Shaping a minibinder against a Bacteroidota DNA repair protein

The site on this target, a DNA repair protein from Bacteroidota, posed a problem of mixed chemistry. Its helices displayed leucine, isoleucine and phenylalanine side chains close to lysine, arginine and aspartate, so a binder had to cover a greasy surface while accommodating charges of both signs. The starting design was a 64-residue minibinder that faced the site with four strands and their loops.

Target sequence, possibly one domain of the protein: METLQIQNDLLNISEIKISYQPKFKASERPQISCSKQGYEIMKAYWNVDTIAFQEEFKILLLNRNNRLLGVYHVGTGGMSGVVVDAKLVFCAALKAAASSIMLFHNHPSGNLKPSTADIQITNRLVQIGKFMDMPILDHIIITPDDGYYSFADEGLI

Starting binder: GILRVIRVVEQRDRGTTLWLIILEDEDGREYYVFIRKDKDGNVNIKIYDQYLNQLGSASFTVPQ

A model of the two together, with the target as the first chain:
């Protein structure tokens, strides 16, 4: 009936997109070979205005050569934590043609230790990643301070 | 009850094809169907609820 209004509404619909890549020349994507390198990239990317304020969950998407394809913001929580919408992790990874994923979230409090909920969601995502041959390489917790917790370094992945 | 397909996402990588199918029931609950087909025609399927509890799986081989 109102086809023109429907087309205008569709023109306002935002597409899911990979929102950040570090400023590199198009021919050079950063290569990530360890947890520390992933941490350094994501910490530099992370919004300084929110890292001490609220929990956010983000992912790095990597190609077969472990080069960065993009960063995707999965979710924002309140002061008591973030609920991870797991379909968005794998939707983003599939759309980007990623070969592997690194998970990140921040603890505004400065506490680096993962919660039970952090461990449970990580284990579920890892199992799906293994099934899809799209491994979750790590889950890194960051804070406003220097330093990080790596699930892979601690043997949880 | 009725299930609706909300979204299908596909990726091809080195002869492997991956799918994520998002379903929704009449009450708004979501279900995720992850499918992997390898280059030899082996199909593996895992089905989850929206909280990532596994609900089922299937496997079969597509004839060549």
């Amino acid at each position: 009936m109102e086809t023109l209004q429907i087309q205008n509404d569709l023109l306002n619909i935002s597409e899911i997109k990979i929102s950040y890549q570090p400023k590199f020349k198009a021919s050079e994507r950063p290569q990530i070979s360890c947890s520390k390198q992933g941490y350094e990239i994501m910490k530099a990317y992370w919004n300084v205005d929110t890292i001490a304020f609220q929990e956010e969950f983000k992912i790095l998407l990597l190609n077969r050569n472990n080069r960065l394809l993009g960063v995707y913001h999965v979710g924002t929580g309140g002061m008591s934590g973030v609920v991870v919408d797991a379909k968005l992790v794998f939707c983003a990874a599939l759309k980007a043609a990623a070969s592997s994923i690194m998970l990140f979230h921040n603890h505004p409090s400065g506490n680096l230790k993962p919660s039970t909920a952090d461990i449970q969601i990580t284990n579920r995502l890892v199992q799906i990643g293994k099934f899809m041959d799209m491994p979750i390489l790590d889950h890194i917790i960051i804070t406003p301070d220097d330093g990080y917790y790596s699930f892979a370094d601690e043997g949880l992945i | 009850g009725i299930l609706r397909v909300i979204r299908v996402v596909e990726q091809r990588d080195r002869g492997t094809t991956l799918w994520l199918i998002i379903l929704e029931d009449e009450d708004g609950r979501e279900y995720y169907v992850f499918i992997r087909k390898d280059k030899d025609g082996n199909v593996n399927i895992k089905i989850y609820d929206q909280y990532l509890n596994q609900l089922g799986s299937a496997s079969f081989t597509v004839p060549q």

Every structure and outcome here came from computational prediction, and none was measured in a lab. All swaps were made in the binder, each on the best design so far.

1. The first trial made I35V in strand 3, where the isoleucine only grazed target F131 and M132. With this swap, the predicted affinity stayed where it was. The valine made the same marginal contacts, and binder R36 gained a hydrogen bond to the backbone of target F131 without evident benefit. The starting design was retained.

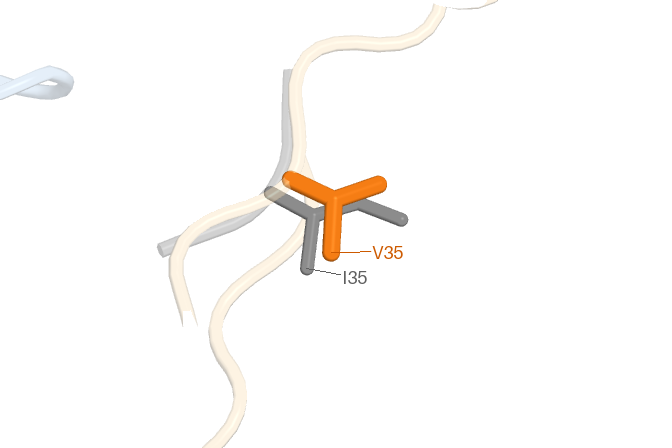
The I35V swap, with the old side chain gray and the new one orange; target residues are blue in close-ups, but none was near enough to draw here. Only one of the repeated predictions is pictured each time, with dashes for its possible hydrogen bonds; some don't hold up in repeat predictions, and the text doesn't count them.

2. I22L in strand 2 and Y32W in strand 3 replaced two residues that rested against target K87. Compared with the best design so far, the computed outcome was negative for binding, and the pair was dropped. Both new residues still met K87 and the tryptophan also reached target A86, but binder L52 lost contact with target I128. The larger ring may have disturbed nearby packing, though neither swap was tested alone.

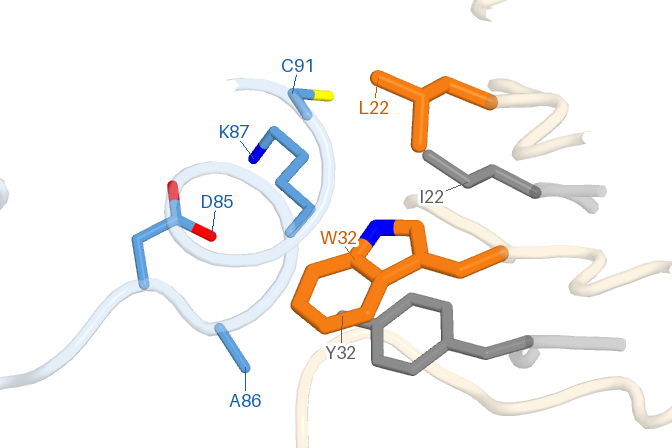
Y32W and I22L beside target D85, A86, K87 and C91.

3. I45V shortened a strand 4 residue that lay at the fringe of target F131. The modelled interface was likely better than that of the best design so far, and the swap was carried forward. The valine remained just as peripheral, so the contacts did not explain the gain.

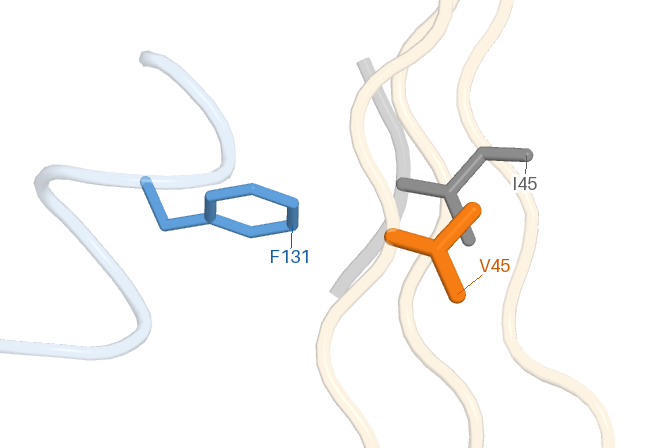
I45V beside target F131.

4. E30D altered a strand 3 glutamate that lay against target K87 and formed a salt bridge with it. The variant was predicted to bind less avidly than the best design so far and was set aside. Aspartate kept the salt bridge but lost the packing, suggesting that glutamate's extra methylene made useful contact with the lysine.

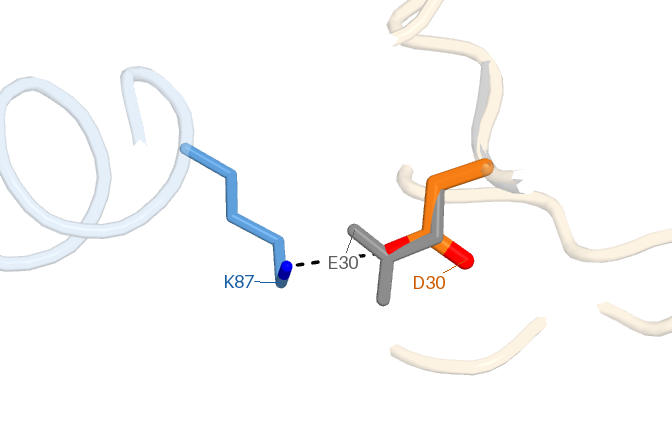
E30D beside target K87, with the old binder laid onto the new pose.

5. R14G removed a loop arginine that leaned on target R64 despite their shared positive charge. Under this swap, predicted binding was worse, and the arginine stayed. Glycine made no lasting contact with the target. The lost packing, or a more flexible loop, may have cost more than was gained by relieving repulsion.

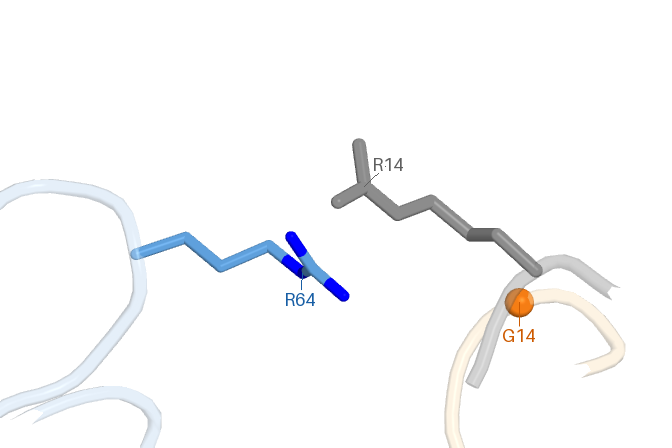
R14G beside target R64.

6. F34H replaced a strand 3 phenylalanine nestled among target F90, I128, F131 and M132. With histidine there, predicted affinity fell sharply, and the swap was discarded. The variant could not be placed on the target with confidence. A smaller, polar ring probably suited this hydrophobic cluster poorly, since burying its nitrogens without hydrogen bond partners would be costly.

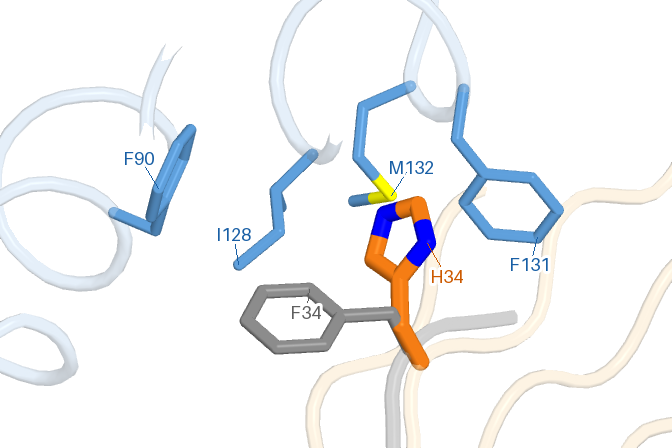
F34H among target F90, I128, F131 and M132, with the variant laid onto the earlier design's pose.

7. Y32F took the hydroxyl off the strand 3 tyrosine that lay against target K87. The computed outcome was flat for binding, so tyrosine was retained. Phenylalanine made the same contact, which implied that the ring did the packing and the hydroxyl added little.

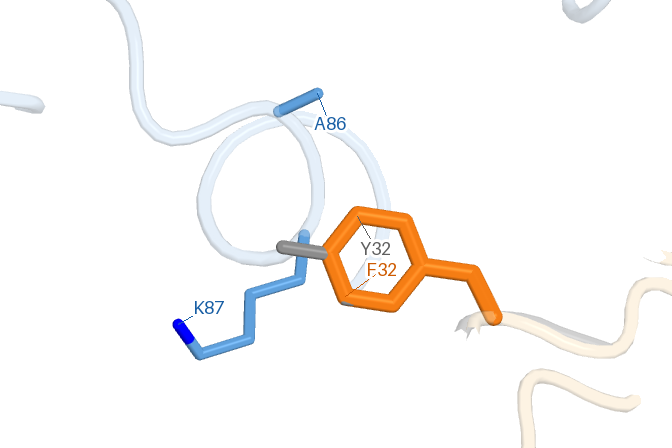
Y32F beside target A86 and K87, with the old binder laid onto the new pose.

8. Y48I exchanged a strand 4 tyrosine that covered target I128. The modelled interface was likely worse than that of the best design so far, and the swap was not kept. Isoleucine still touched I128, so the contacts alone did not account for the decline. A broad ring may have shielded that residue better than a short, branched chain.

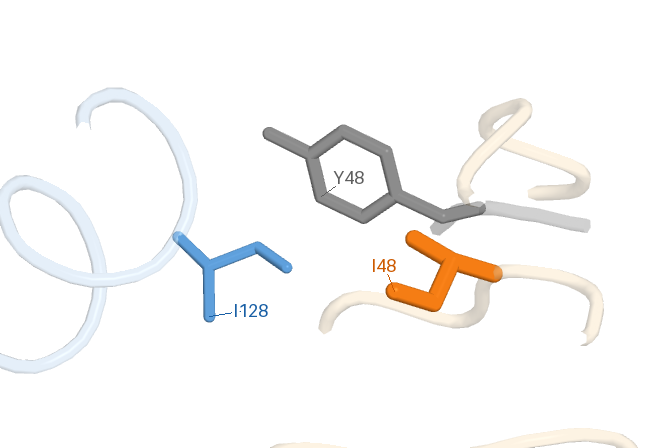
Y48I beside target I128.

9. Q11H in strand 1 was paired with E30R in strand 3. The glutamine had touched target L94 and A97 and hydrogen-bonded to the backbone of target A98, while the glutamate had held target K87 through packing and a salt bridge. The variant was expected to bind far less avidly than the best design so far and was dropped. No reliable pose emerged. Putting a positive charge opposite K87 was a plausible cause, but its effect could not be separated from the histidine's.

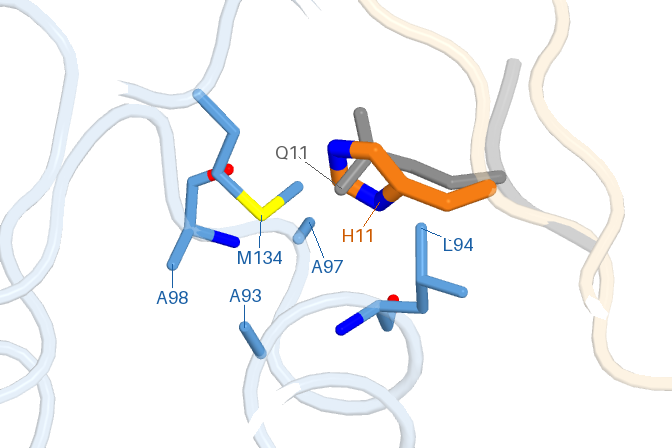
Q11H near target A93, L94, A97, A98 and M134, with the variant laid onto the earlier design's pose.

10. V9Y and Q11F put aromatic rings on strand 1, where the valine then contacted target L94 and K95 and the glutamine met target L94, A97 and the A98 backbone. Under these swaps, predicted binding was much worse, and neither was kept. The binder's placement became uncertain. The rings may have crowded the strand against the target, and phenylalanine could not supply a side-chain hydrogen bond.

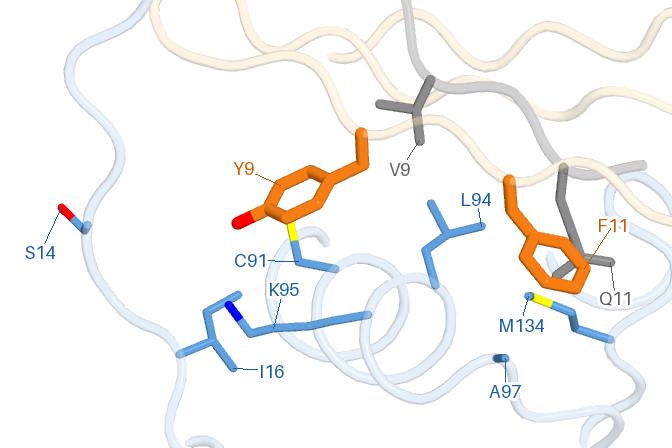
V9Y and Q11F near target residues including C91, L94, K95 and A97.

11. L18N and L20I changed two strand 2 leucines, the first resting on target L94 and M132 and the second on target F90. With this pair, predicted affinity fell steeply, so both leucines stayed. The prediction gave no dependable arrangement of the complex. A polar amide on a greasy surface was the likelier problem, although isoleucine's different branching could also have contributed.

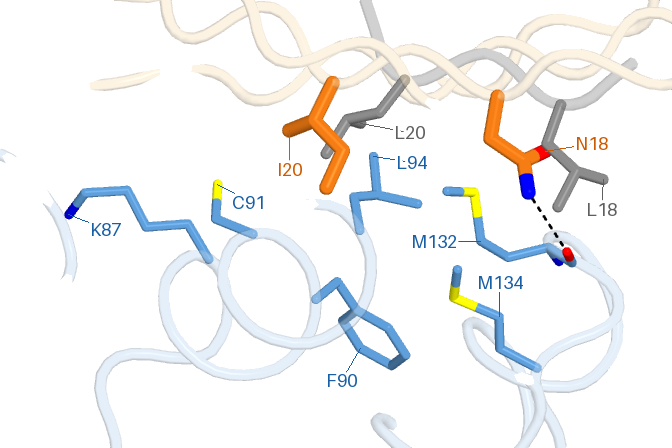
L20I and L18N near target K87, F90, C91, L94, M132 and M134.

12. I6Q and E10L were both in strand 1, where the isoleucine had no persistent target contact and the glutamate only brushed target L94. Against the best design so far, the computed outcome was strongly positive for binding, and both were carried forward. The pose shifted, and the new leucine settled on target L94 and A97. Binder V8 gained contact with target L94 and K95, and binder R12 hydrogen-bonded to the backbone of target A98. Meanwhile binder V9 left target L94, and binder Q11 left target L94 and A97. Trading a carboxylate for a hydrocarbon plausibly let the strand engage this patch through different residues. The new glutamine still lacked a steady partner, but the gain could be credited only to the pair.

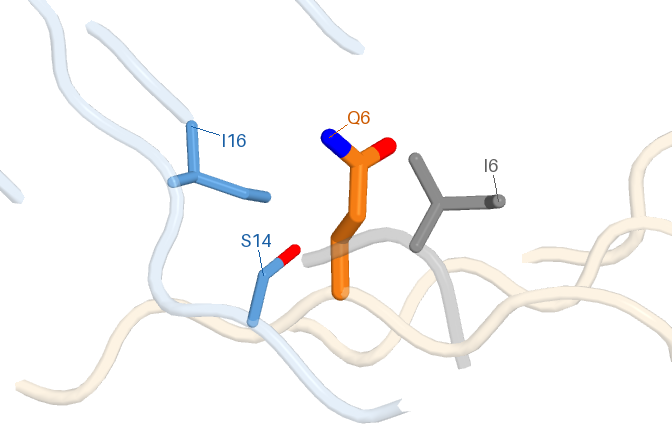
I6Q near target S14 and I16, with the old binder laid onto the new pose.

13. R14D reversed the charge of the loop arginine, which in the shifted pose remained near target R64 but no longer leaned on it. The modelled interface was likely better than that of the best design so far, and the swap was adopted. Aspartate made no stable target contact, while binder Q6 and V8 reached target I13 and V8 let go of target K95. Relief of repulsion was a reasonable explanation. Glycine had also removed the positive charge in trial 5, but it sacrificed packing that still existed then and may have loosened the loop.

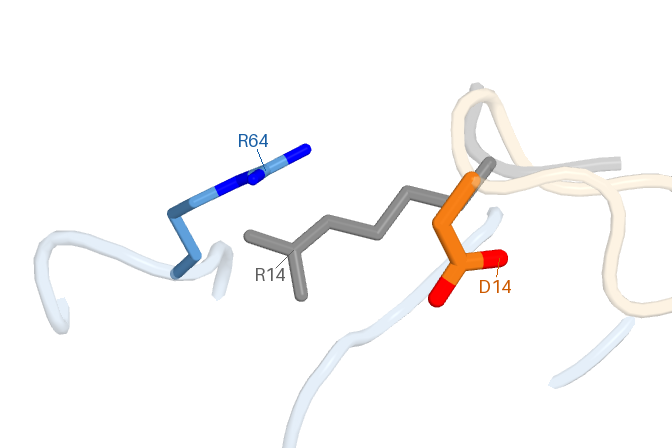
R14D beside target R64.

14. L10P replaced the strand 1 leucine that sat on target L94 and A97. The variant was predicted to bind far less avidly than the best design so far and was discarded. Proline held neither contact, and binder D14 came near the like charge of target D133. Besides giving up hydrophobic packing, proline probably distorted the strand, since it lacks a backbone NH and restricts the chain's geometry.

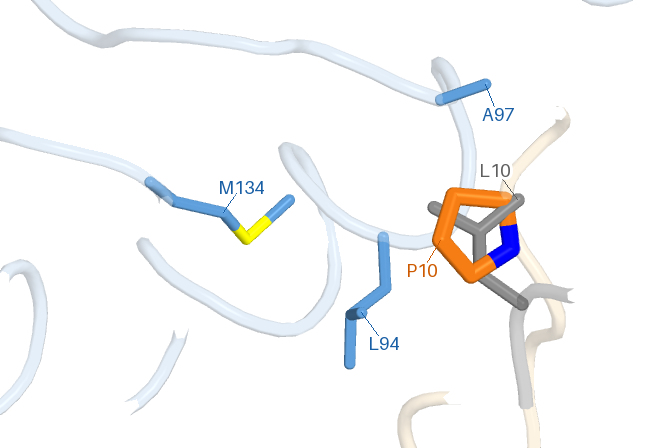
L10P near target L94, A97 and M134.

15. L52W and N53W changed adjacent loop residues. The leucine had fitted against target A86, R124, L125 and I128, and the asparagine had skimmed R124. Under these swaps, predicted binding was essentially unaffected, and they were not adopted. Binder W52 gained target K87 but lost L125, and binder W53 found no regular partner. Packing also disappeared between binder E30 and target K87 and between binder Y48 and target I128, while E30 moved clear of the like charge of target D85. The added bulk seemed merely to trade one set of contacts for another.

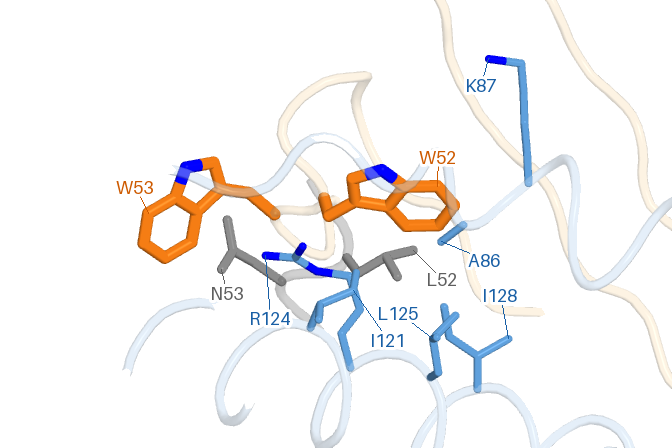
L52W and N53W near target A86, K87, I121, R124, L125 and I128.

16. I35M and L52M replaced the strand 3 isoleucine at the edge of target F131 and M132 and the loop leucine against target A86, R124, L125 and I128. With the two methionines, predicted affinity fell, and the pair was dropped. Binder M35 stayed marginal, binder M52 missed target L125, and binder E30 again lost its packing with target K87 and its closeness to target D85. Similar losses had been tolerated in trial 15, so they did not fully explain the result. Methionine's flexibility may have added a cost.

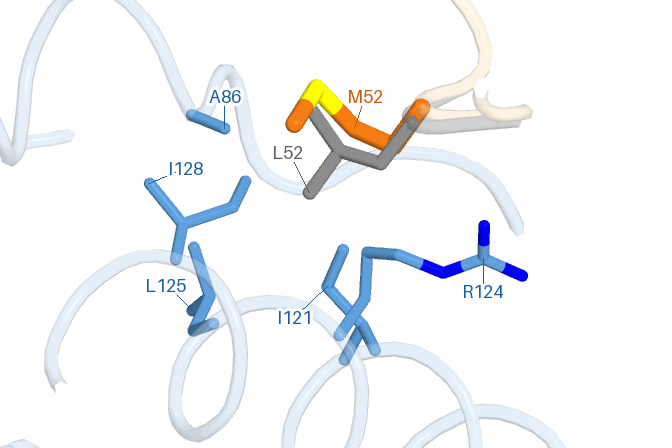
L52M near target A86, I121, R124, L125 and I128.

The best design overall came from trial 13 and carried I6Q, E10L, R14D and I45V. It was predicted to bind far better than the start, with a confidently modelled interface.

Final binder: GILRVQRVVLQRDDGTTLWLIILEDEDGREYYVFIRKDKDGNVNVKIYDQYLNQLGSASFTVPQ

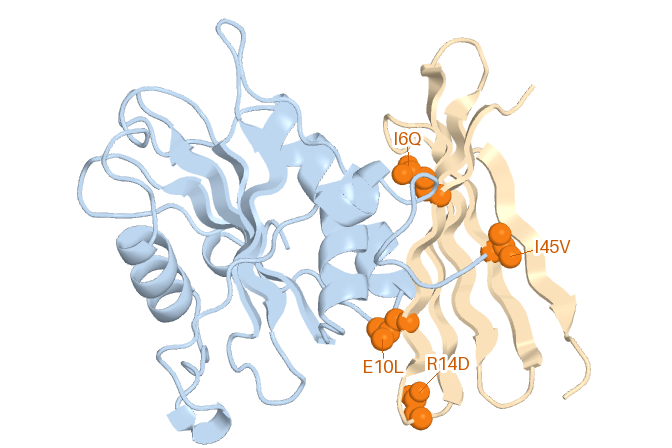
The whole final complex, with the target pale blue, the binder pale orange and the side chains that differ from the start shown as orange spheres.

The predictions favored a hydrophobic center: binder F34 against target F90, I128, F131 and M132, binder L18 against target L94, M132 and M134, and binder L20 against target K87 and F90. In the preferred pose, aliphatic side chains at binder positions 8 and 10 extended this cover over target I13, C91, L94 and A97. Near target I128, the best design kept an aromatic ring at binder position 48 and a leucine at 52.

At the charged rim, the predictions favored a full-length glutamate at binder position 30 for target K87, with either tyrosine or phenylalanine at 32. Aspartate was preferred to arginine at binder position 14, near target R64, in the shifted pose. In the final model, binder R12 also formed a salt bridge with target D133, and binder Q6 hydrogen-bonded to the backbone of target D9. Valine was favored at binder position 45 for no visible reason.

The predictions disfavored histidine at binder position 34, proline at 10 and, in the earlier pose, glycine at 14. On the less direct evidence of paired swaps, they also argued against a polar residue at 18, a positive charge at 30 and bulky rings at 9 and 11.